# Design review: an antibody Fv against a DUF1653 protein

Target, a DUF1653 domain-containing protein from Actinomycetes: MAIQSGAQGTEQVHSTSGAEQLPFRLGVYEHFTGNQYQVDGFGRLVFGDGEQENVGEQVVVYHALFTSPRYGEQAVWIRPVDNFTEEIVIDGRTVQRFRYVGEHPSDE

Starting Fv: VH: QVQLQESGPGLVKPSQTLSLTCSFSGFSGPYRLFPWGWIRQPSGKGLEWLAYIDYENYTDYNPSLKSRLTISKDTSKNQVSLKITSVTAADTAVYFCARQNGQKFGYWGQGTLVTVSS VL: DIQMTQSTSSLSASVGDRVTITCRASQRIRRFLAWYQQKPGKAVKLLIYYASTLHSGVPSRFSGSGSGTDYTLTISSLQQEDFATYFCQQDKLTPWTFGQGTKLEIK

This is the structural model for those sequences.
Amino acid sequence: MAIQSGAQGTEQVHSTSGAEQLPFRLGVYEHFTGNQYQVDGFGRLVFGDGEQENVGEQVVVYHALFTSPRYGEQAVWIRPVDNFTEEIVIDGRTVQRFRYVGEHPSDE
Amino acid sequence: QVQLQESGPGLVKPSQTLSLTCSFSGFSGPYRLFPWGWIRQPSGKGLEWLAYIDYENYTDYNPSLKSRLTISKDTSKNQVSLKITSVTAADTAVYFCARQNGQKFGYWGQGTLVTVSS
Amino acid sequence: DIQMTQSTSSLSASVGDRVTITCRASQRIRRFLAWYQQKPGKAVKLLIYYASTLHSGVPSRFSGSGSGTDYTLTISSLQQEDFATYFCQQDKLTPWTFGQGTKLEIK
């Protein structure tokens, strides 16, 4: 484990490793359309083209806690973190696109 | 003010096609991303789900009526429609449209009575 | 199909009473259960979803509980405006199905 120090700025401990720091907490979130999802984790989009790897934006991986008529049970989704955390205006109110509602729900 | 208003013929004869329209207003923002449904209630009886349509026009129907049902929407007119072919007295009910919150029915119209009678 | 049973069709109660309405599914529905309130001449209202989550704007005297096949709606202190018919609905699988309703009447 390497300890980093910032010669020209804030220490890395201050900013902490991005790999260990979550963009937002794991758990259950409700989409503004009413469905609930479990946030499972985070990653980055990567695209290769021959000799290069293109590292893109950070994404959240989440799955449906409901059965969709179209997509079935436990559909898995990926979207950019910035999009997941946006606010939107719906029915005259500003709401979170995904609102945190708790830790993992109790299953039966 | 969110409003859903069902509109229908009131009286329909057996074997005819029942056509219903739901006009909605007062929603704002990306309301087009919500799915829509139809539910009915025969007099003094429980509620029966009929049809579902999502924002990309994927449809699903109660299998007990599936061959007779068609749901559609016209987002430019803020309307959702239901057709039921070959009606019988068993189709007499109050018909509701709803904007769905996922698989639940978040906003309902007041309902419109349709009577199937000779 | 998943059958939803509300064994009590009618209940009488007084303002201030604690009222419990039950709903049973024919198979496990993993808390995919909603409660609705219906009054004559008015739009049906969603009260509770995912068994226990209050819908926006619903008074806190309403609560839901349950798991597996057995679910309850509780009104902790009945108000005059709560006399209505209450339906449960499973939203686990299509066809989405409703209980037959429990009519709550003034004593």

The site consists mainly of target loops and adjoining strands. Heavy-chain CDR-H1 meets a hydrophobic patch at target Phe32, Ile88 and Ile90, CDR-H2 covers target Pro69 and Arg70, and CDR-H3 reaches target Thr33, Phe66 and Asp91. The light chain lies against target Glu30, Leu65 to Thr67 and the C-terminal tail. Numbering is sequential along each chain.

All structures and outcomes here are computed predictions, and real binding may differ.

## 1. Heavy-chain position 30

The mutation of heavy-chain proline 30 to tyrosine is classed as affinity-enhancing in the prediction. Proline rests against target Phe32, Ile88 and Ile90; tyrosine keeps Phe32 and Ile88 and forms a backbone-to-backbone hydrogen bond with target Val89. The aromatic ring may suit this patch, and replacing proline also frees a backbone amide. This candidate becomes the baseline.

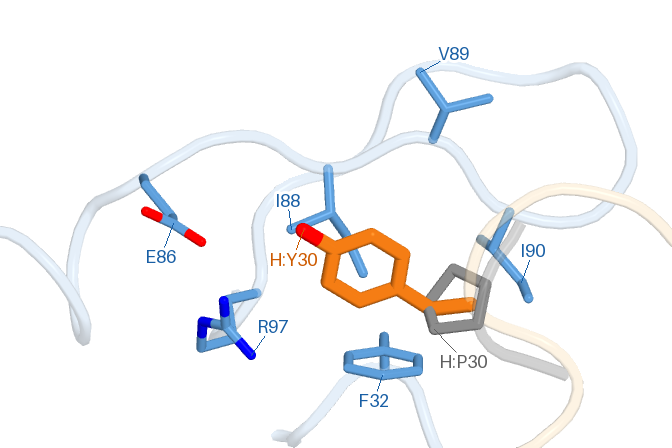
Heavy-chain proline 30 (old side chain, gray) to tyrosine (new, orange), with target Phe32, Ile88, Val89 and Ile90 (blue). Dashes in these pictures mark polar contacts in a single prediction; only those that persist from model to model count as bonds in the text.

## 2. Light-chain positions 32 and 50

Should light-chain phenylalanine 32 to tyrosine and tyrosine 50 to serine be adopted, the target is expected to be held more weakly. Light-chain Tyr32 adds a hydrogen bond to the target Leu65 backbone but loses target Phe66, while light-chain Ser50 gives up packing and a hydrogen bond with target Ser106. Lost aromatic packing may outweigh new bonds elsewhere to target Glu108 and Thr67, though neither mutation is isolated. The baseline stands.

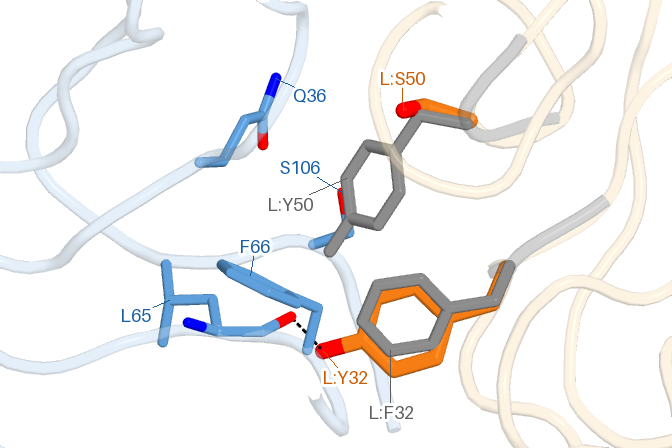
Light-chain phenylalanine 32 to tyrosine and tyrosine 50 to serine, with target Gln36, Leu65, Phe66 and Ser106.

## 3. Heavy-chain position 102

Versus the baseline, heavy-chain glycine 102 to aspartate is predicted to bind far worse. Glycine bonds backbone to backbone with target Thr33, whereas the candidate cannot be placed reliably. Such a close approach plausibly leaves no room for a charged side chain. Glycine stays.

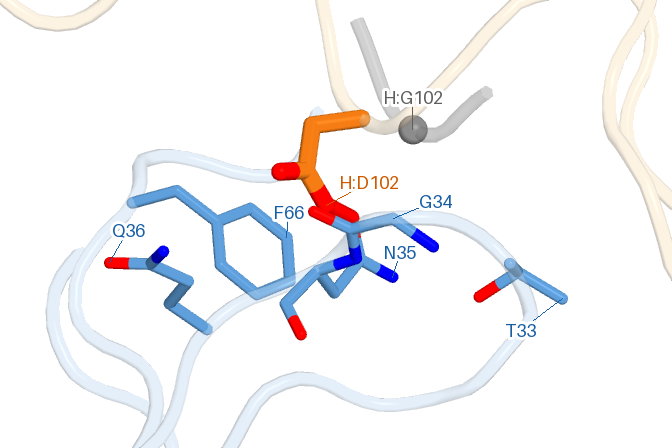
Heavy-chain glycine 102 to aspartate, with target Thr33, Gly34, Asn35 and Phe66.

## 4. Heavy-chain position 30

Owing to the mutation of heavy-chain tyrosine 30 to aspartate, the modelled complex weakens. Packing against target Phe32 and Ile88 and the bond to target Val89 give way to glancing contact. A short, charged group seems poorly matched to this hydrophobic patch, and tyrosine is retained.

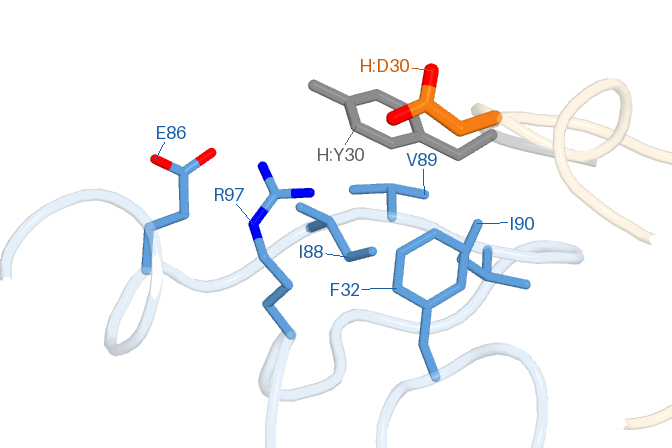
Heavy-chain tyrosine 30 to aspartate, with target Phe32, Ile88, Val89 and Ile90.

## 5. Heavy-chain positions 34 and 60

Heavy-chain phenylalanine 34 to leucine with aspartate 60 to isoleucine is predicted to be strongly affinity-reducing. In the baseline, the phenylalanine nestles against target Phe32, Thr33 and Ile90, and the aspartate against target Pro69. The candidate has no dependable binding geometry, and this pair alone cannot show which mutation is responsible. Neither is kept.

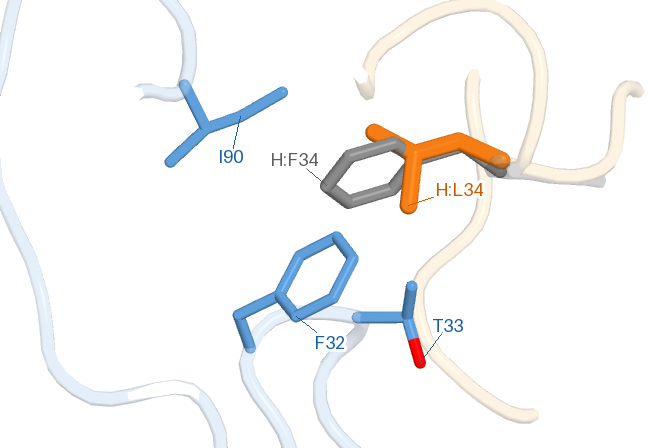
Heavy-chain phenylalanine 34 to leucine, overlaid on the baseline pose, with target Phe32, Thr33 and Ile90.

## 6. Light-chain position 28

Should light-chain arginine 28 to asparagine be adopted, the target is expected to be held about as tightly. A salt bridge with target Glu108 dwindles to a faint touch, suggesting that this pairing at the tip of the tail contributes little. The baseline is unchanged.

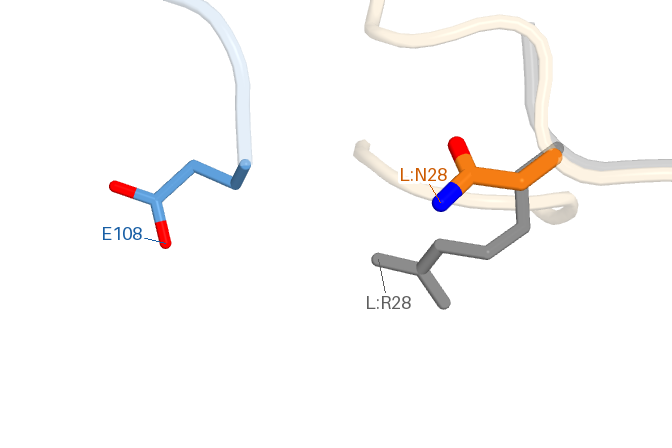
Light-chain arginine 28 to asparagine, with target Glu108.

## 7. Heavy-chain position 99

Against the baseline, heavy-chain arginine 99 to asparagine binds far worse in the prediction. Arginine forms a salt bridge with target Asp91, and without it the Fv's placement becomes uncertain. Short, neutral asparagine presumably lacks the reach and charge to anchor there. Arginine remains.

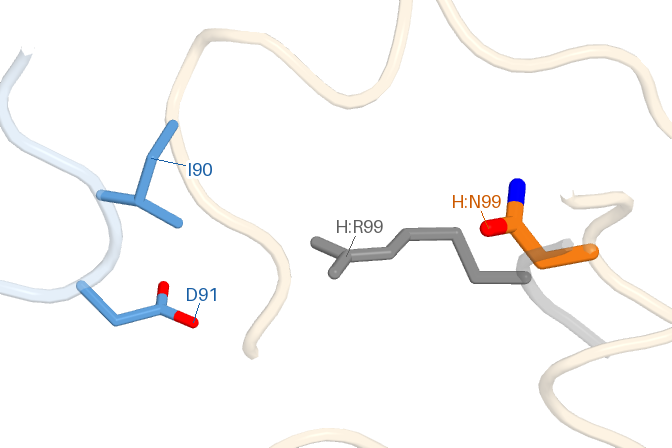
Heavy-chain arginine 99 to asparagine, with target Ile90 and Asp91.

## 8. Heavy-chain position 29 and light-chain position 30

With heavy-chain glycine 29 to arginine and light-chain arginine 30 to isoleucine, the computed complex weakens greatly. Both original residues only graze the target; the new arginine finds no stable partner, while the isoleucine meets target Asp107. Heavy-chain Tyr30 gains contact with target Ile90, but CDR-H1 loses hydrogen bonds to the backbone of target Val89, Asp91 and Gly92. Replacing glycine may reshape that loop, although the mutations' effects cannot be separated. Both are dropped.

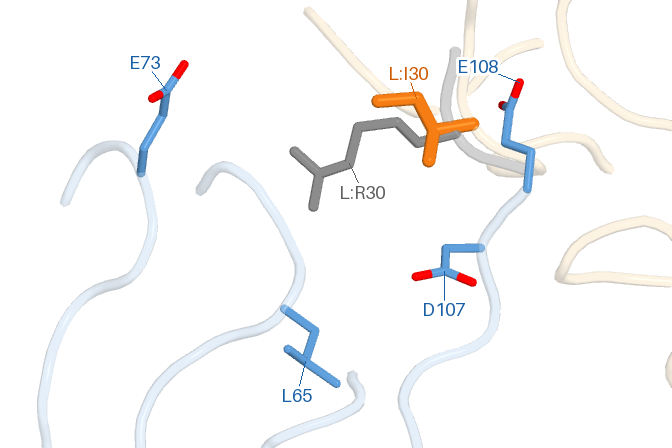
Light-chain arginine 30 to isoleucine, with target Leu65, Asp107 and Glu108.

## 9. Heavy-chain positions 56 and 58

The prediction classes heavy-chain glutamate 56 to aspartate with tyrosine 58 to isoleucine as affinity-reducing. The new aspartate preserves the salt bridge to target Arg70, and isoleucine still covers target Pro69 and Arg70 but cannot replace tyrosine's hydrogen bond to the Pro69 backbone. Heavy-chain Asp54 also loses its bridge to target Arg70, and contacts shift elsewhere. A disturbed CDR-H2 polar network is one plausible cause. The baseline holds.

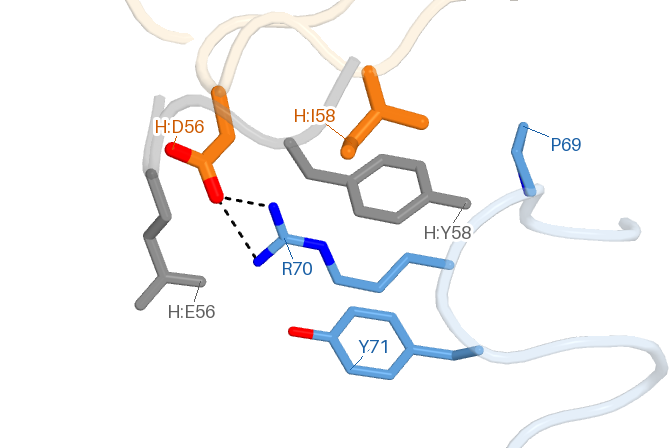
Heavy-chain glutamate 56 to aspartate and tyrosine 58 to isoleucine, with target Pro69, Arg70 and Tyr71.

## 10. Heavy-chain position 34

Should heavy-chain phenylalanine 34 to leucine be adopted alone, the target is predicted to be held much more weakly. The ring's contacts with target Phe32, Thr33 and Ile90 give way to an unresolved arrangement, so hydrophobicity without the ring appears insufficient. This mutation could account for candidate 5, leaving the effect of heavy-chain position 60 unknown. Phenylalanine stays.

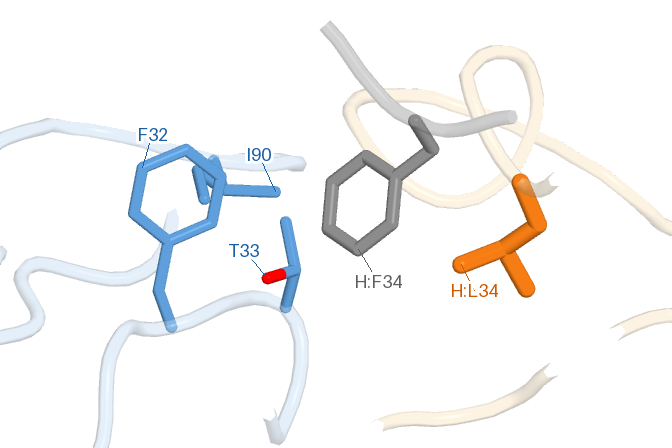
Heavy-chain phenylalanine 34 to leucine, with target Phe32, Thr33 and Ile90.

## 11. Heavy-chain positions 31 and 104

Versus the baseline, heavy-chain tyrosine 31 to serine with lysine 104 to arginine is expected to bind better. Serine, like tyrosine, merely brushes target Ile90 and Asp91, and arginine repeats lysine's hydrogen bond to the target Gly34 backbone. Heavy-chain Ser28 loses its bond to target Gly92. These contacts do not explain the gain, and both mutations enter the baseline without individual credit.

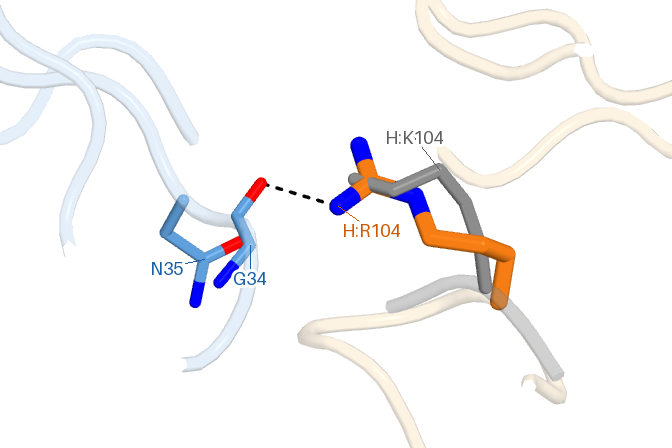
Heavy-chain lysine 104 to arginine, with target Gly34 and Asn35.

## 12. Heavy-chain position 30 and light-chain position 31

Owing to heavy-chain tyrosine 30 to isoleucine and light-chain arginine 31 to asparagine, the predicted complex weakens. Isoleucine contacts target Phe32, Ile88 and Ile90, just as tyrosine does in this baseline. Asparagine loses arginine's packing and hydrogen bond with target Ser106, and light-chain Arg30 loses a salt bridge to target Asp107. Either the missing ring or the looser tail contacts could be responsible. Neither mutation is retained.

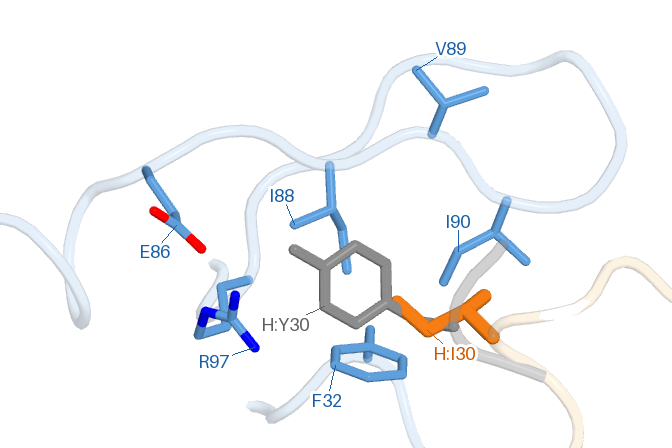
Heavy-chain tyrosine 30 to isoleucine, with target Phe32, Ile88 and Ile90.

## 13. Heavy-chain position 101

Heavy-chain asparagine 101 to phenylalanine is computed to be affinity-enhancing. Asparagine scarcely reaches target Thr33, whereas phenylalanine lies against target Thr33 and Gly34. Glycine leaves its backbone accessible, which may offer a good surface for a flat ring. The gain comes despite loss of the bridge from light-chain Arg30 to target Asp107, and the mutation joins the baseline.

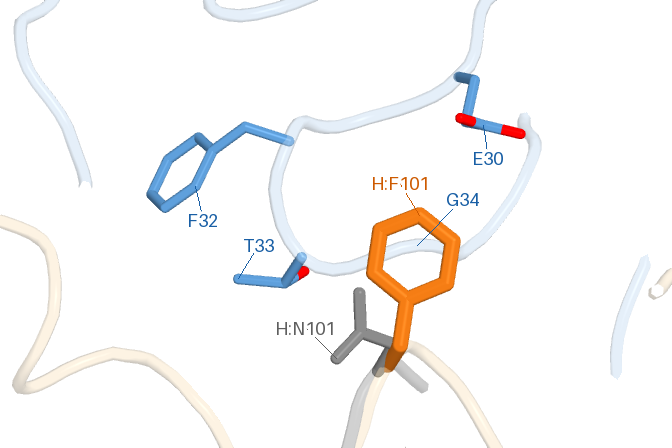
Heavy-chain asparagine 101 to phenylalanine, with target Glu30, Phe32, Thr33 and Gly34.

## 14. Light-chain positions 29 and 93

Should light-chain isoleucine 29 to asparagine and leucine 93 to tyrosine be adopted, the predicted grip on the target stays about the same. Neither residue at light-chain position 29 makes lasting target contact. Tyrosine keeps leucine's contact with target Thr67 and adds packing and a hydrogen bond with target Glu73, to no evident net benefit. The pair is not carried forward.

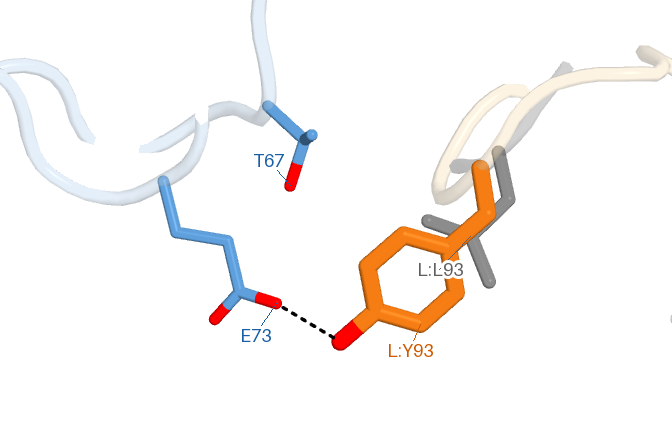
Light-chain leucine 93 to tyrosine, with target Thr67 and Glu73.

## 15. Heavy-chain position 101

Compared with the baseline, heavy-chain phenylalanine 101 to lysine is predicted to bind worse. Lysine keeps target Gly34 but loses target Thr33, and a new hydrogen bond from light-chain Arg31 to target Ser106 does not compensate. As with asparagine, a polar side chain seems to cover this surface less well than a ring. Phenylalanine remains.

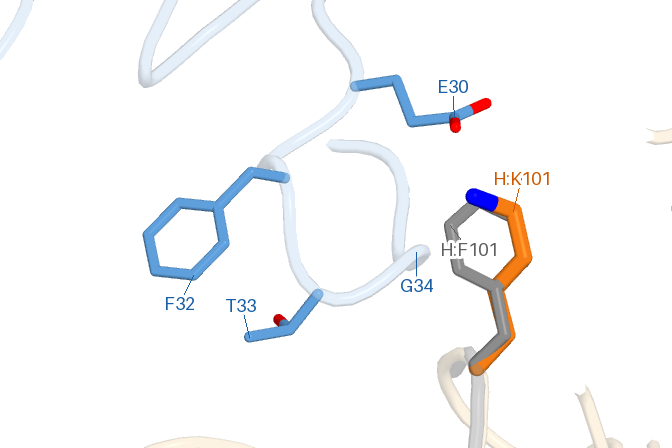
Heavy-chain phenylalanine 101 to lysine, with target Glu30, Phe32, Thr33 and Gly34.

## 16. Light-chain position 50

With light-chain tyrosine 50 to valine, the modelled complex stays about as strong as before. Tyrosine only skims target Gln36 in this baseline, and valine lightly touches target Gln36 and Ser106, so there is probably little to lose. The baseline is kept.

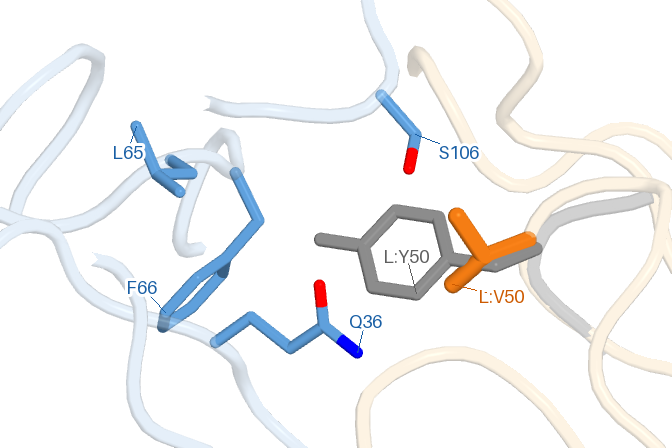
Light-chain tyrosine 50 to valine, with target Gln36, Leu65, Phe66 and Ser106.

## The resulting design

The best design is candidate 13: VH: QVQLQESGPGLVKPSQTLSLTCSFSGFSGYSRLFPWGWIRQPSGKGLEWLAYIDYENYTDYNPSLKSRLTISKDTSKNQVSLKITSVTAADTAVYFCARQFGQRFGYWGQGTLVTVSS VL: DIQMTQSTSSLSASVGDRVTITCRASQRIRRFLAWYQQKPGKAVKLLIYYASTLHSGVPSRFSGSGSGTDYTLTISSLQQEDFATYFCQQDKLTPWTFGQGTKLEIK

It carries heavy-chain proline 30 to tyrosine, tyrosine 31 to serine, asparagine 101 to phenylalanine and lysine 104 to arginine. It is predicted to bind far better than the starting Fv, with a confidently modelled interface.

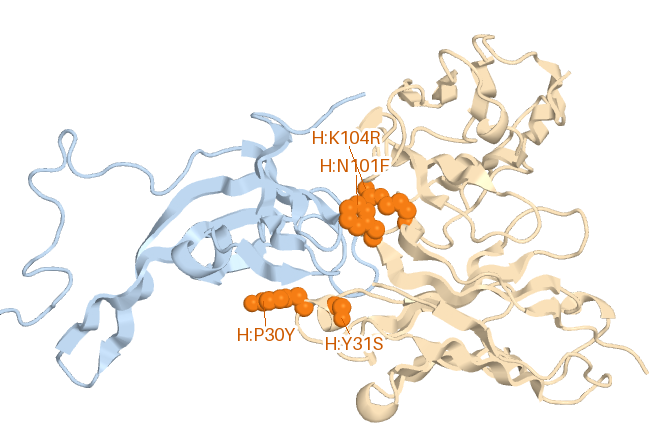
The final complex, with the target pale blue, the Fv pale orange and side chains that differ from the start as orange spheres.

## What this target wants

The predictions favor an interface carried by the heavy chain, with aromatic rings around target Phe32 to Gly34, Ile88 and Ile90. Heavy-chain Tyr30, Phe34 and Phe101 supply them, and Phe34 appears the most sensitive. Also favored are a long cation at heavy-chain position 99 for target Asp91 and glycine at heavy-chain position 102 against the target Thr33 backbone. Heavy-chain Glu56 and Tyr58, facing target Pro69 and Arg70, are supported only as a pair, as are heavy-chain Ser31 and Arg104.

The predictions disfavor aliphatic or charged replacements for those rings and, less certainly, changes to heavy-chain Gly29 or light-chain Phe32. Light-chain positions 28 and 50, and 29 with 93, tolerate substitution, and extra contacts with the target's tail do not reliably improve predicted binding.